Engineer: The target is the Rho-binding antiterminator from Bacteroidota: MKREPYHPISCDFHSELELLAMRGTACEIVYLDEKDQTRTITDQIADLYTRRKEEFLLLRNGLTIRLDRLVSVNGMALKNYC

The starting antibody Fv, with heavy (HC) and light (LC) chains each numbered sequentially, is: VH: QVQLVQSGAEVKKPGSSVKVSCKASGYDLTDDVIHWVRQAPGQGLEWMGWIHMHSGLTQYNEKFKGRVTITADKSTSTAYMELSSLRSEDTAVYYCARLTDTSAYWGQGTTVTVSS VL: DIQMTQSPSSLSASVGDRVTITCKASQNINDYLAWYQQKPGKAPKSLISSGSSLQSGVPSRFSGSGSGTDFTLTISSLQPEDFATYFCQQDYSQPYTFGQGTKVEIK

Predicted starting complex, target first:
Amino acid sequence: MKREPYHPISCDFHSELELLAMRGTACEIVYLDEKDQTRTITDQIADLYTRRKEEFLLLRNGLTIRLDRLVSVNGMALKNYC
Amino acid sequence: QVQLVQSGAEVKKPGSSVKVSCKASGYDLTDDVIHWVRQAPGQGLEWMGWIHMHSGLTQYNEKFKGRVTITADKSTSTAYMELSSLRSEDTAVYYCARLTDTSAYWGQGTTVTVSS
Amino acid sequence: DIQMTQSPSSLSASVGDRVTITCKASQNINDYLAWYQQKPGKAPKSLISSGSSLQSGVPSRFSGSGSGTDFTLTISSLQPEDFATYFCQQDYSQPYTFGQGTKVEIK
Repeated sequence: MKREPYHPISCDFHSELELLAMRGTACEIVYLDEKDQTRTITDQIADLYTRRKEEFLLLRNGLTIRLDRLVSVNGMALKNYC
Repeated sequence: QVQLVQSGAEVKKPGSSVKVSCKASGYDLTDDVIHWVRQAPGQGLEWMGWIHMHSGLTQYNEKFKGRVTITADKSTSTAYMELSSLRSEDTAVYYCARLTDTSAYWGQGTTVTVSS
Repeated sequence: DIQMTQSPSSLSASVGDRVTITCKASQNINDYLAWYQQKPGKAPKSLISSGSSLQSGVPSRFSGSGSGTDFTLTISSLQPEDFATYFCQQDYSQPYTFGQGTKVEIK
């Protein structure tokens, strides 16, 4: 499966994710899966991390999402943070 | 392509511990979360916990709290599950699995038999 | 804990039959349900994720439907390799739990 190049998200949106992770409350996450299909999940952010210059979130259920695959979190759309 | 290879079968006495290994190869380095699941003879499956290989973060089924420890060695792409204070009801096949929203890969299973 | 109850516990069917297996959750799990196939002496094989999403490499005769508490796995035309035990699993809330299994046997 080909991986698309990572495009960093805005610093402001990343800061919002950090706050959500610190609060430990479940958030509604809309994202694109590996088949470019939109998925919605409600879960706690267990961690935010960087690997090989790509940024990710890890959910409490064990799912990992590359941050540039996010569409919105708690209704906050990523495109609005450009 | 992801492949998960587990350590061999073990026979243990009650009260002892077992440590099962799960080596990943062909693995996408951005993000393995490895789940551990067991299956007693003739029974269904039971989720034990997971580890995020990169960060070492774990989650455990509270049923096993205090008896299970899941660890990782990133340099060898190997996850470990150690279960202590073994009882006869811990006799089972133990599986590791890499589960994503679009794909899943399971190890071949490791039979652990606990008998006096 | 969320309990997952499968029906039937076993069934007998012939090659070519349409087979349905149900899975009921003790509380709402949205679509956070997976289906697995397991043959004797083998590791489970993932078939369906998120209630209805077919996993890579799984034949299209398998389909999943449902949301909330009631879910169905359907095999549209049973093949010889489909005789196995099938499990559902919820991944909505820890601890993640499995159904007791449905054994599909040759008639």

Analyst: All structures and binding effects here are computed predictions, not measurements.

Engineer: The first step is HC D31V and V33I. Asp31 grazes target Tyr49, Arg51, Phe56 and Thr64, while Val33 rests on target Gly62. Does the pair favour binding or disfavour it?

Analyst: It strongly disfavours predicted binding. No reliable pose emerges. Isoleucine may crowd Gly62, but neither substitution is isolated.

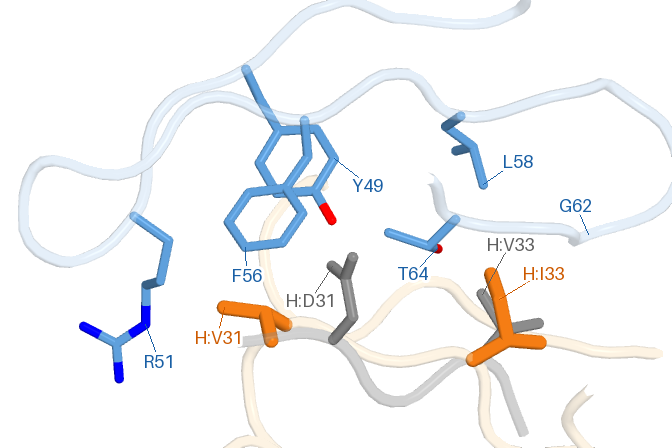
HC D31V and V33I near target Tyr49, Arg51 and Gly62, with old side chains gray, new ones orange and target residues blue. Throughout, dashed lines are the polar contacts of just the one model drawn; the text counts only contacts that most of the models share.

Engineer: Next come HC L29F, D31L, D101N and T102S. Leu29 has no steady contact, Asp101 hydrogen-bonds to target Tyr31 near the like-charged Asp33, and Thr102 hydrogen-bonds to target Glu34. What is the expected affinity change?

Analyst: None to speak of. Both hydrogen bonds survive, and HC Leu31 lies against target Arg51 and Phe56. The added packing and removed charge bring no evident net benefit.

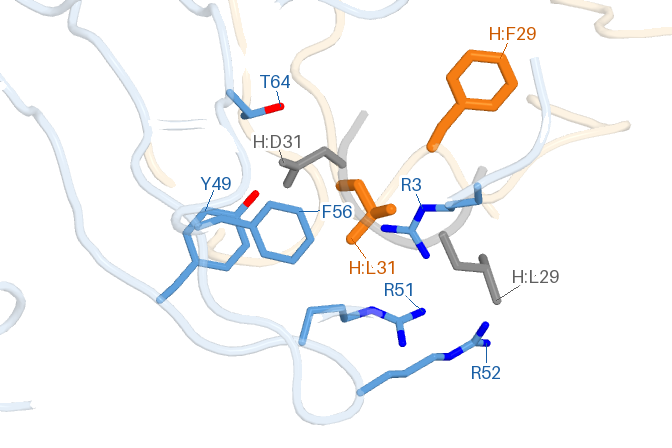
HC D31L and L29F near target Tyr49, Arg51 and Phe56.

Engineer: Do HC W50F and L57N improve complementarity? Trp50 covers target Leu58 and Arg60 through Gly62, hydrogen-bonding to the Arg60 backbone. Leu57 touches target Ala46.

Analyst: No, predicted binding worsens, and the pose is uncertain. Phenylalanine is smaller and lacks the indole NH, while asparagine makes a nonpolar contact polar. Either could matter.

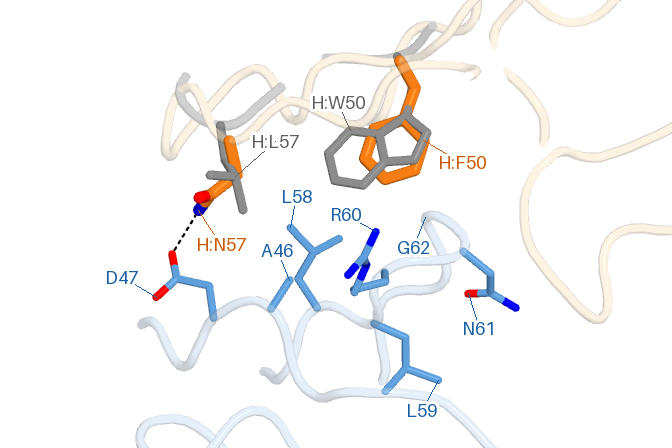
HC W50F and L57N near target Ala46, Leu58 and Arg60.

Engineer: Report the expected outcome of HC T30I, H54F and S103E with LC L33V. Thr30 brushes target Arg51, His54 lies against target Tyr49 and Arg51, and the others make no steady contact.

Analyst: Likely improved relative to the start, so this becomes the current lead. HC Ile30 packs against Arg51, and HC Phe54 keeps both of histidine's partners. Nonpolar side chains plausibly suit the tyrosine ring and arginine's hydrocarbon stem, though four substitutions share the credit.

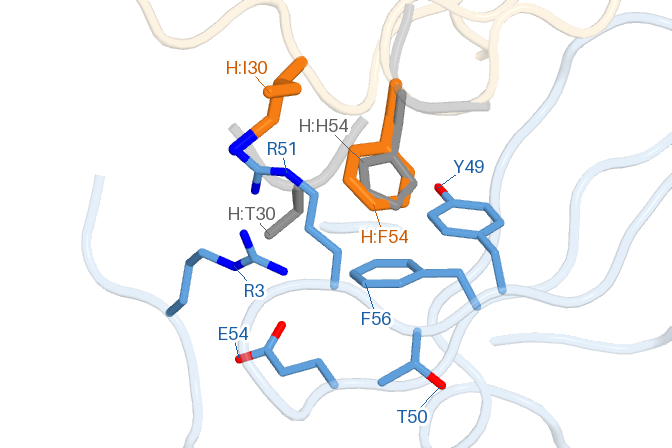
HC H54F and T30I near target Tyr49 and Arg51.

Engineer: Now HC W50F is paired with LC Q94D. Gln94 hydrogen-bonds to the side chain and backbone of target Arg60, which Trp50 also holds. Is binding favoured?

Analyst: It is heavily disfavoured in the prediction, with no dependable pose. Aspartate might seem a natural partner for arginine, but altering both residues may loosen the grip on that target loop.

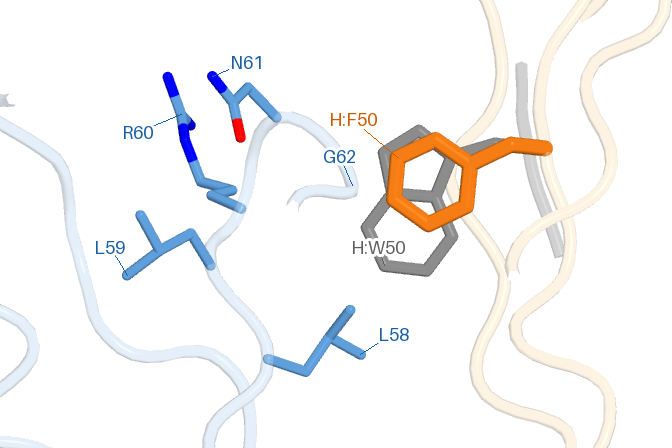
HC W50F beside target Leu58, Arg60 and Gly62.

Engineer: What affinity change is expected from HC S55T with LC Q94V? Ser55 only skims target Asp47, and Gln94 has those Arg60 hydrogen bonds.

Analyst: A large increase, making this the current lead. HC Thr55 packs against target Tyr49, and LC Val94 against target Arg60 and Asn61. Elsewhere, HC Asp101 gains a salt bridge to target Arg39. Close packing by these branched side chains seems to outweigh the lost hydrogen bonds.

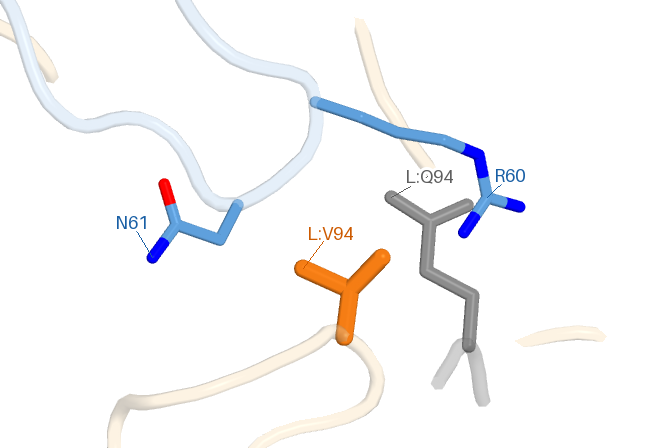
LC Q94V beside target Arg60 and Asn61.

Engineer: Do HC M53V and L57V improve the fit? Met53 has no steady contact, and Leu57 now touches target Ala46 and Leu58.

Analyst: Yes, predicted binding improves, and both join the current lead. HC Val57 keeps Leu58 and trades Ala46 for Asp47, while LC Ser53 gains a hydrogen bond to target Lys35. The shorter side chain may seat better, though HC Val53, still out of contact, could act indirectly.

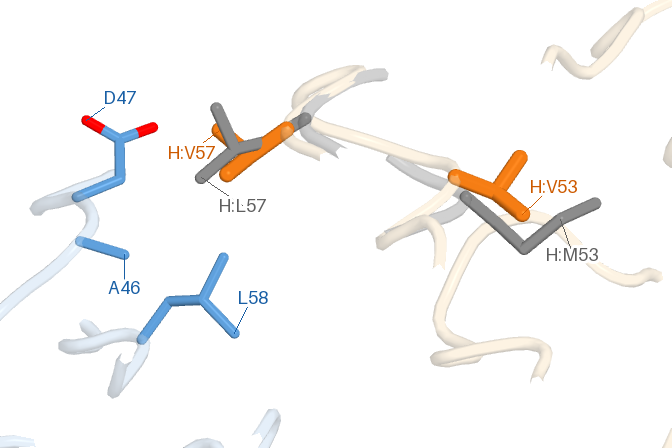
HC L57V and M53V near target Ala46, Asp47 and Leu58.

Engineer: How should LC N30Y and D31S compare with the current lead? Asn30 hydrogen-bonds to the target Thr40 backbone, and Asp31 forms a salt bridge with target Arg39.

Analyst: Likely comparable, so the current lead stays. LC Tyr30 leans on Thr40, and LC Ser31 hardly reaches Arg39. New packing may offset the lost polar contacts, or those may contribute little.

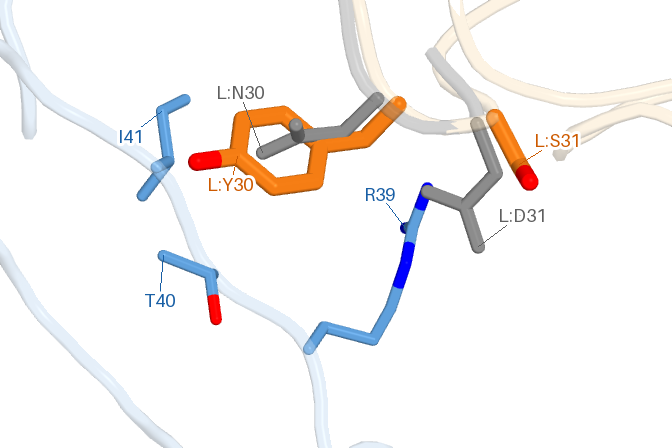
LC N30Y and D31S near target Arg39 and Thr40.

Engineer: Consider HC H52Y with LC Y92F. His52 hydrogen-bonds to target Tyr49 and touches Leu58. Tyr92 rests on target Ile41 and hydrogen-bonds to the Thr42 backbone. Do they favour binding?

Analyst: They sharply disfavour it in the prediction, and no credible pose results. Tyrosine may be too bulky at HC 52, and phenylalanine lacks the hydroxyl that bonded to Thr42. The effects cannot be separated.

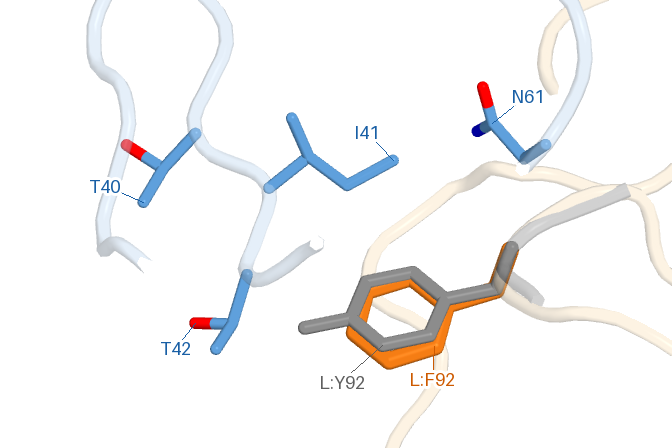
LC Y92F near target Ile41, Thr42 and Asn61.

Engineer: What is the expected affinity change for LC Y32S and S50I? Tyr32 spans target Arg39 through Ile41, hydrogen-bonding to target Tyr31 and the Thr40 backbone. Ser50 hydrogen-bonds to Arg39.

Analyst: A decrease. LC Ser32 makes no lasting contact, and LC Ile50 only packs against Arg39. Serine is probably too small to cover the target strand as the ring did.

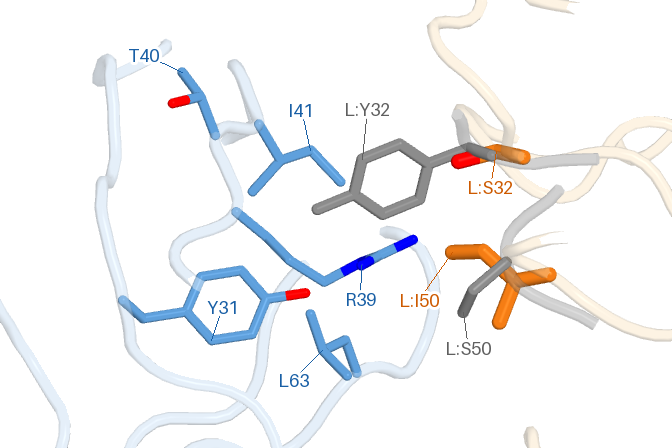
LC Y32S and S50I near target Tyr31, Arg39 and Ile41.

Engineer: Take LC N30Y, D31G, Y32F and S53D. The first three positions hold target Tyr31 and the Arg39 strand, and Ser53 hydrogen-bonds to target Lys35. Is complementarity better?

Analyst: No, predicted binding is about unchanged. LC Phe32 still covers Arg39 and Ile41, and LC Asp53 forms a salt bridge with Lys35 as the bridge from LC 31 disappears. The ring at LC 32 seems to matter more than its hydroxyl, although compensation is possible.

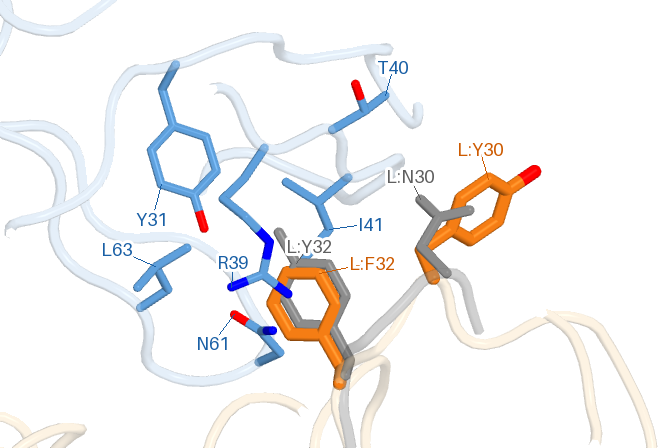
LC Y32F and N30Y near target Tyr31, Arg39 and Ile41.

Engineer: Report the outlook for HC I30T, F54H and T55S with LC V94T. The HC residues being replaced pack around target Tyr49 and Arg51, and Val94 against target Arg60 and Asn61.

Analyst: Binding is likely impaired relative to the current lead. HC Thr30 and His54 add hydrogen bonds, and HC Asp28 gains salt bridges, but HC Ser55 loses Tyr49 and LC Thr94 loses Arg60. Polar gains apparently fail to replace that packing.

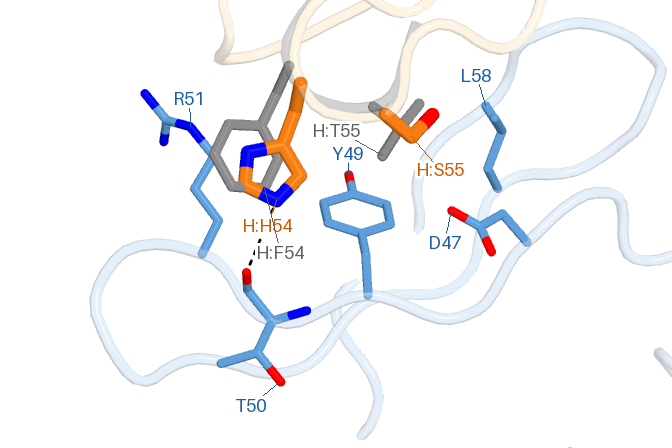
HC F54H and T55S near target Tyr49, Thr50 and Arg51.

Engineer: Do HC E103D and LC G51A favour binding or disfavour it? Neither original residue steadily touches the target.

Analyst: Neither, the prediction suggests. The replacements also stay out of contact, as seems reasonable for such conservative substitutions.

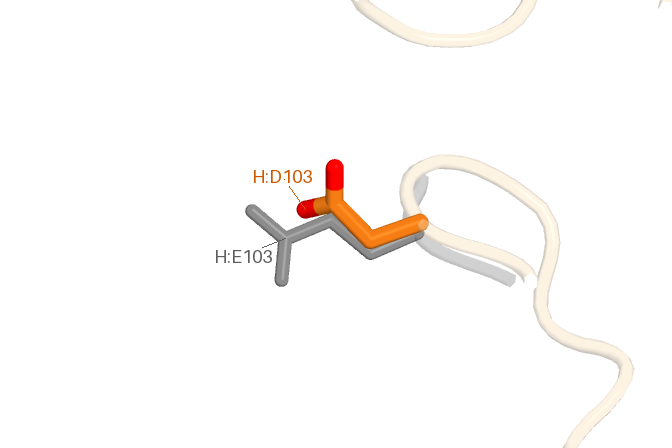
HC E103D, with no target residue near enough to draw.

Engineer: What happens to expected affinity with HC F54Y and LC Y32Q? Phe54 sits against target Tyr49 and Arg51, and Tyr32 covers the target's Arg39 strand.

Analyst: It decreases, and the pose shifts. HC Tyr54 keeps both partners and adds a hydrogen bond to the target Thr50 backbone. LC Gln32 moves to target Ile41 and Thr42, while neighbouring LC residues release Arg39 and Thr40. Losing the ring is the likelier cause.

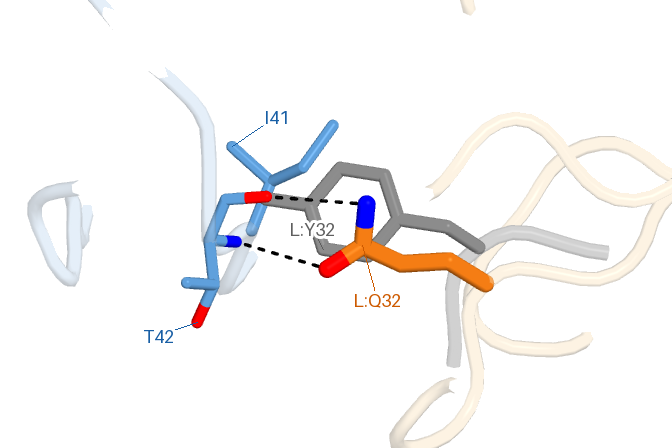
LC Y32Q near target Ile41 and Thr42, with the old binder laid onto the new pose.

Engineer: Does HC F54L with LC Y32K, Y92H and Y96I improve complementarity? Phe54, Tyr32 and Tyr92 have the contacts already described, and Tyr96 packs against target Asn61 and hydrogen-bonds to its backbone.

Analyst: No, predicted binding worsens. HC Leu54 keeps its packing, but LC Lys32 retains only the bond to target Tyr31, and LC His92 and Ile96 scarcely touch the target. Removing three tyrosines probably strips away too much contact surface.

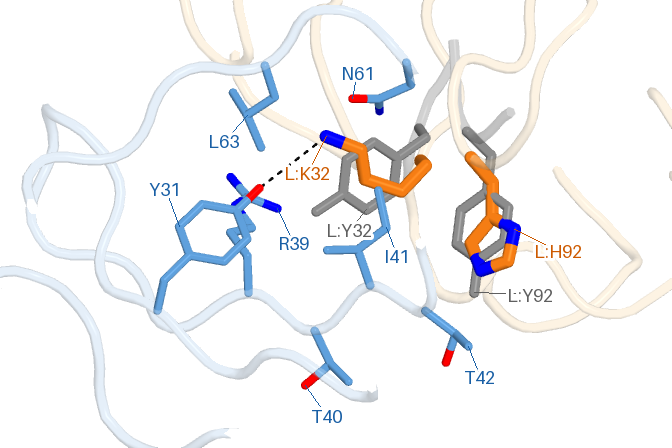
LC Y32K and Y92H near target Tyr31, Ile41 and Asn61.

Engineer: Which design is best overall?

Analyst: The step seven design, predicted to bind far better than the start, with a confidently modelled interface. It carries HC T30I, M53V, H54F, S55T, L57V and S103E, plus LC L33V and Q94V: VH: QVQLVQSGAEVKKPGSSVKVSCKASGYDLIDDVIHWVRQAPGQGLEWMGWIHVFTGVTQYNEKFKGRVTITADKSTSTAYMELSSLRSEDTAVYYCARLTDTEAYWGQGTTVTVSS VL: DIQMTQSPSSLSASVGDRVTITCKASQNINDYVAWYQQKPGKAPKSLISSGSSLQSGVPSRFSGSGSGTDFTLTISSLQPEDFATYFCQQDYSVPYTFGQGTKVEIK

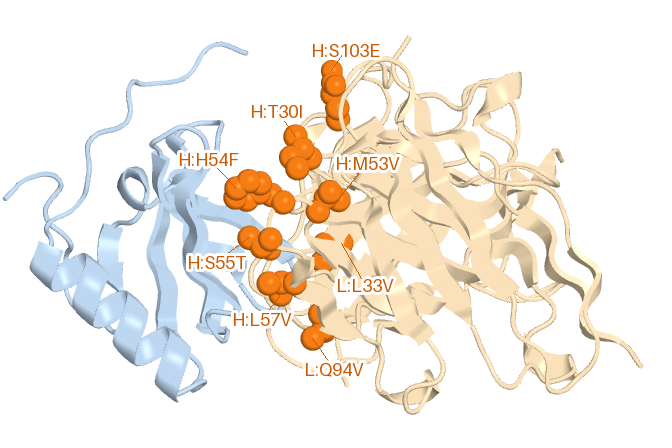
The whole final complex, with the target pale blue, the binder pale orange and substituted side chains as orange spheres.

Engineer: What does this target want from a binder?

Analyst: The predictions favour close packing on three patches. Around target Tyr49, Arg51 and Leu58, they favour HC Ile30, Phe54, Thr55 and Val57, with His52 retained. The target's Arg60 to Gly62 loop suits the broad ring of HC Trp50, the compact LC Val94 and the tyrosines at LC 92 and 96. The target's Arg39 to Ile41 strand wants an aromatic ring at LC 32, whereas LC 30 and 31 tolerate variety.

Since the substitutions came in groups, individual preferences remain inferences. The predictions argue against shrinking HC Trp50, putting small or flexible polar residues at LC 32, or giving up nonpolar packing for extra hydrogen bonds.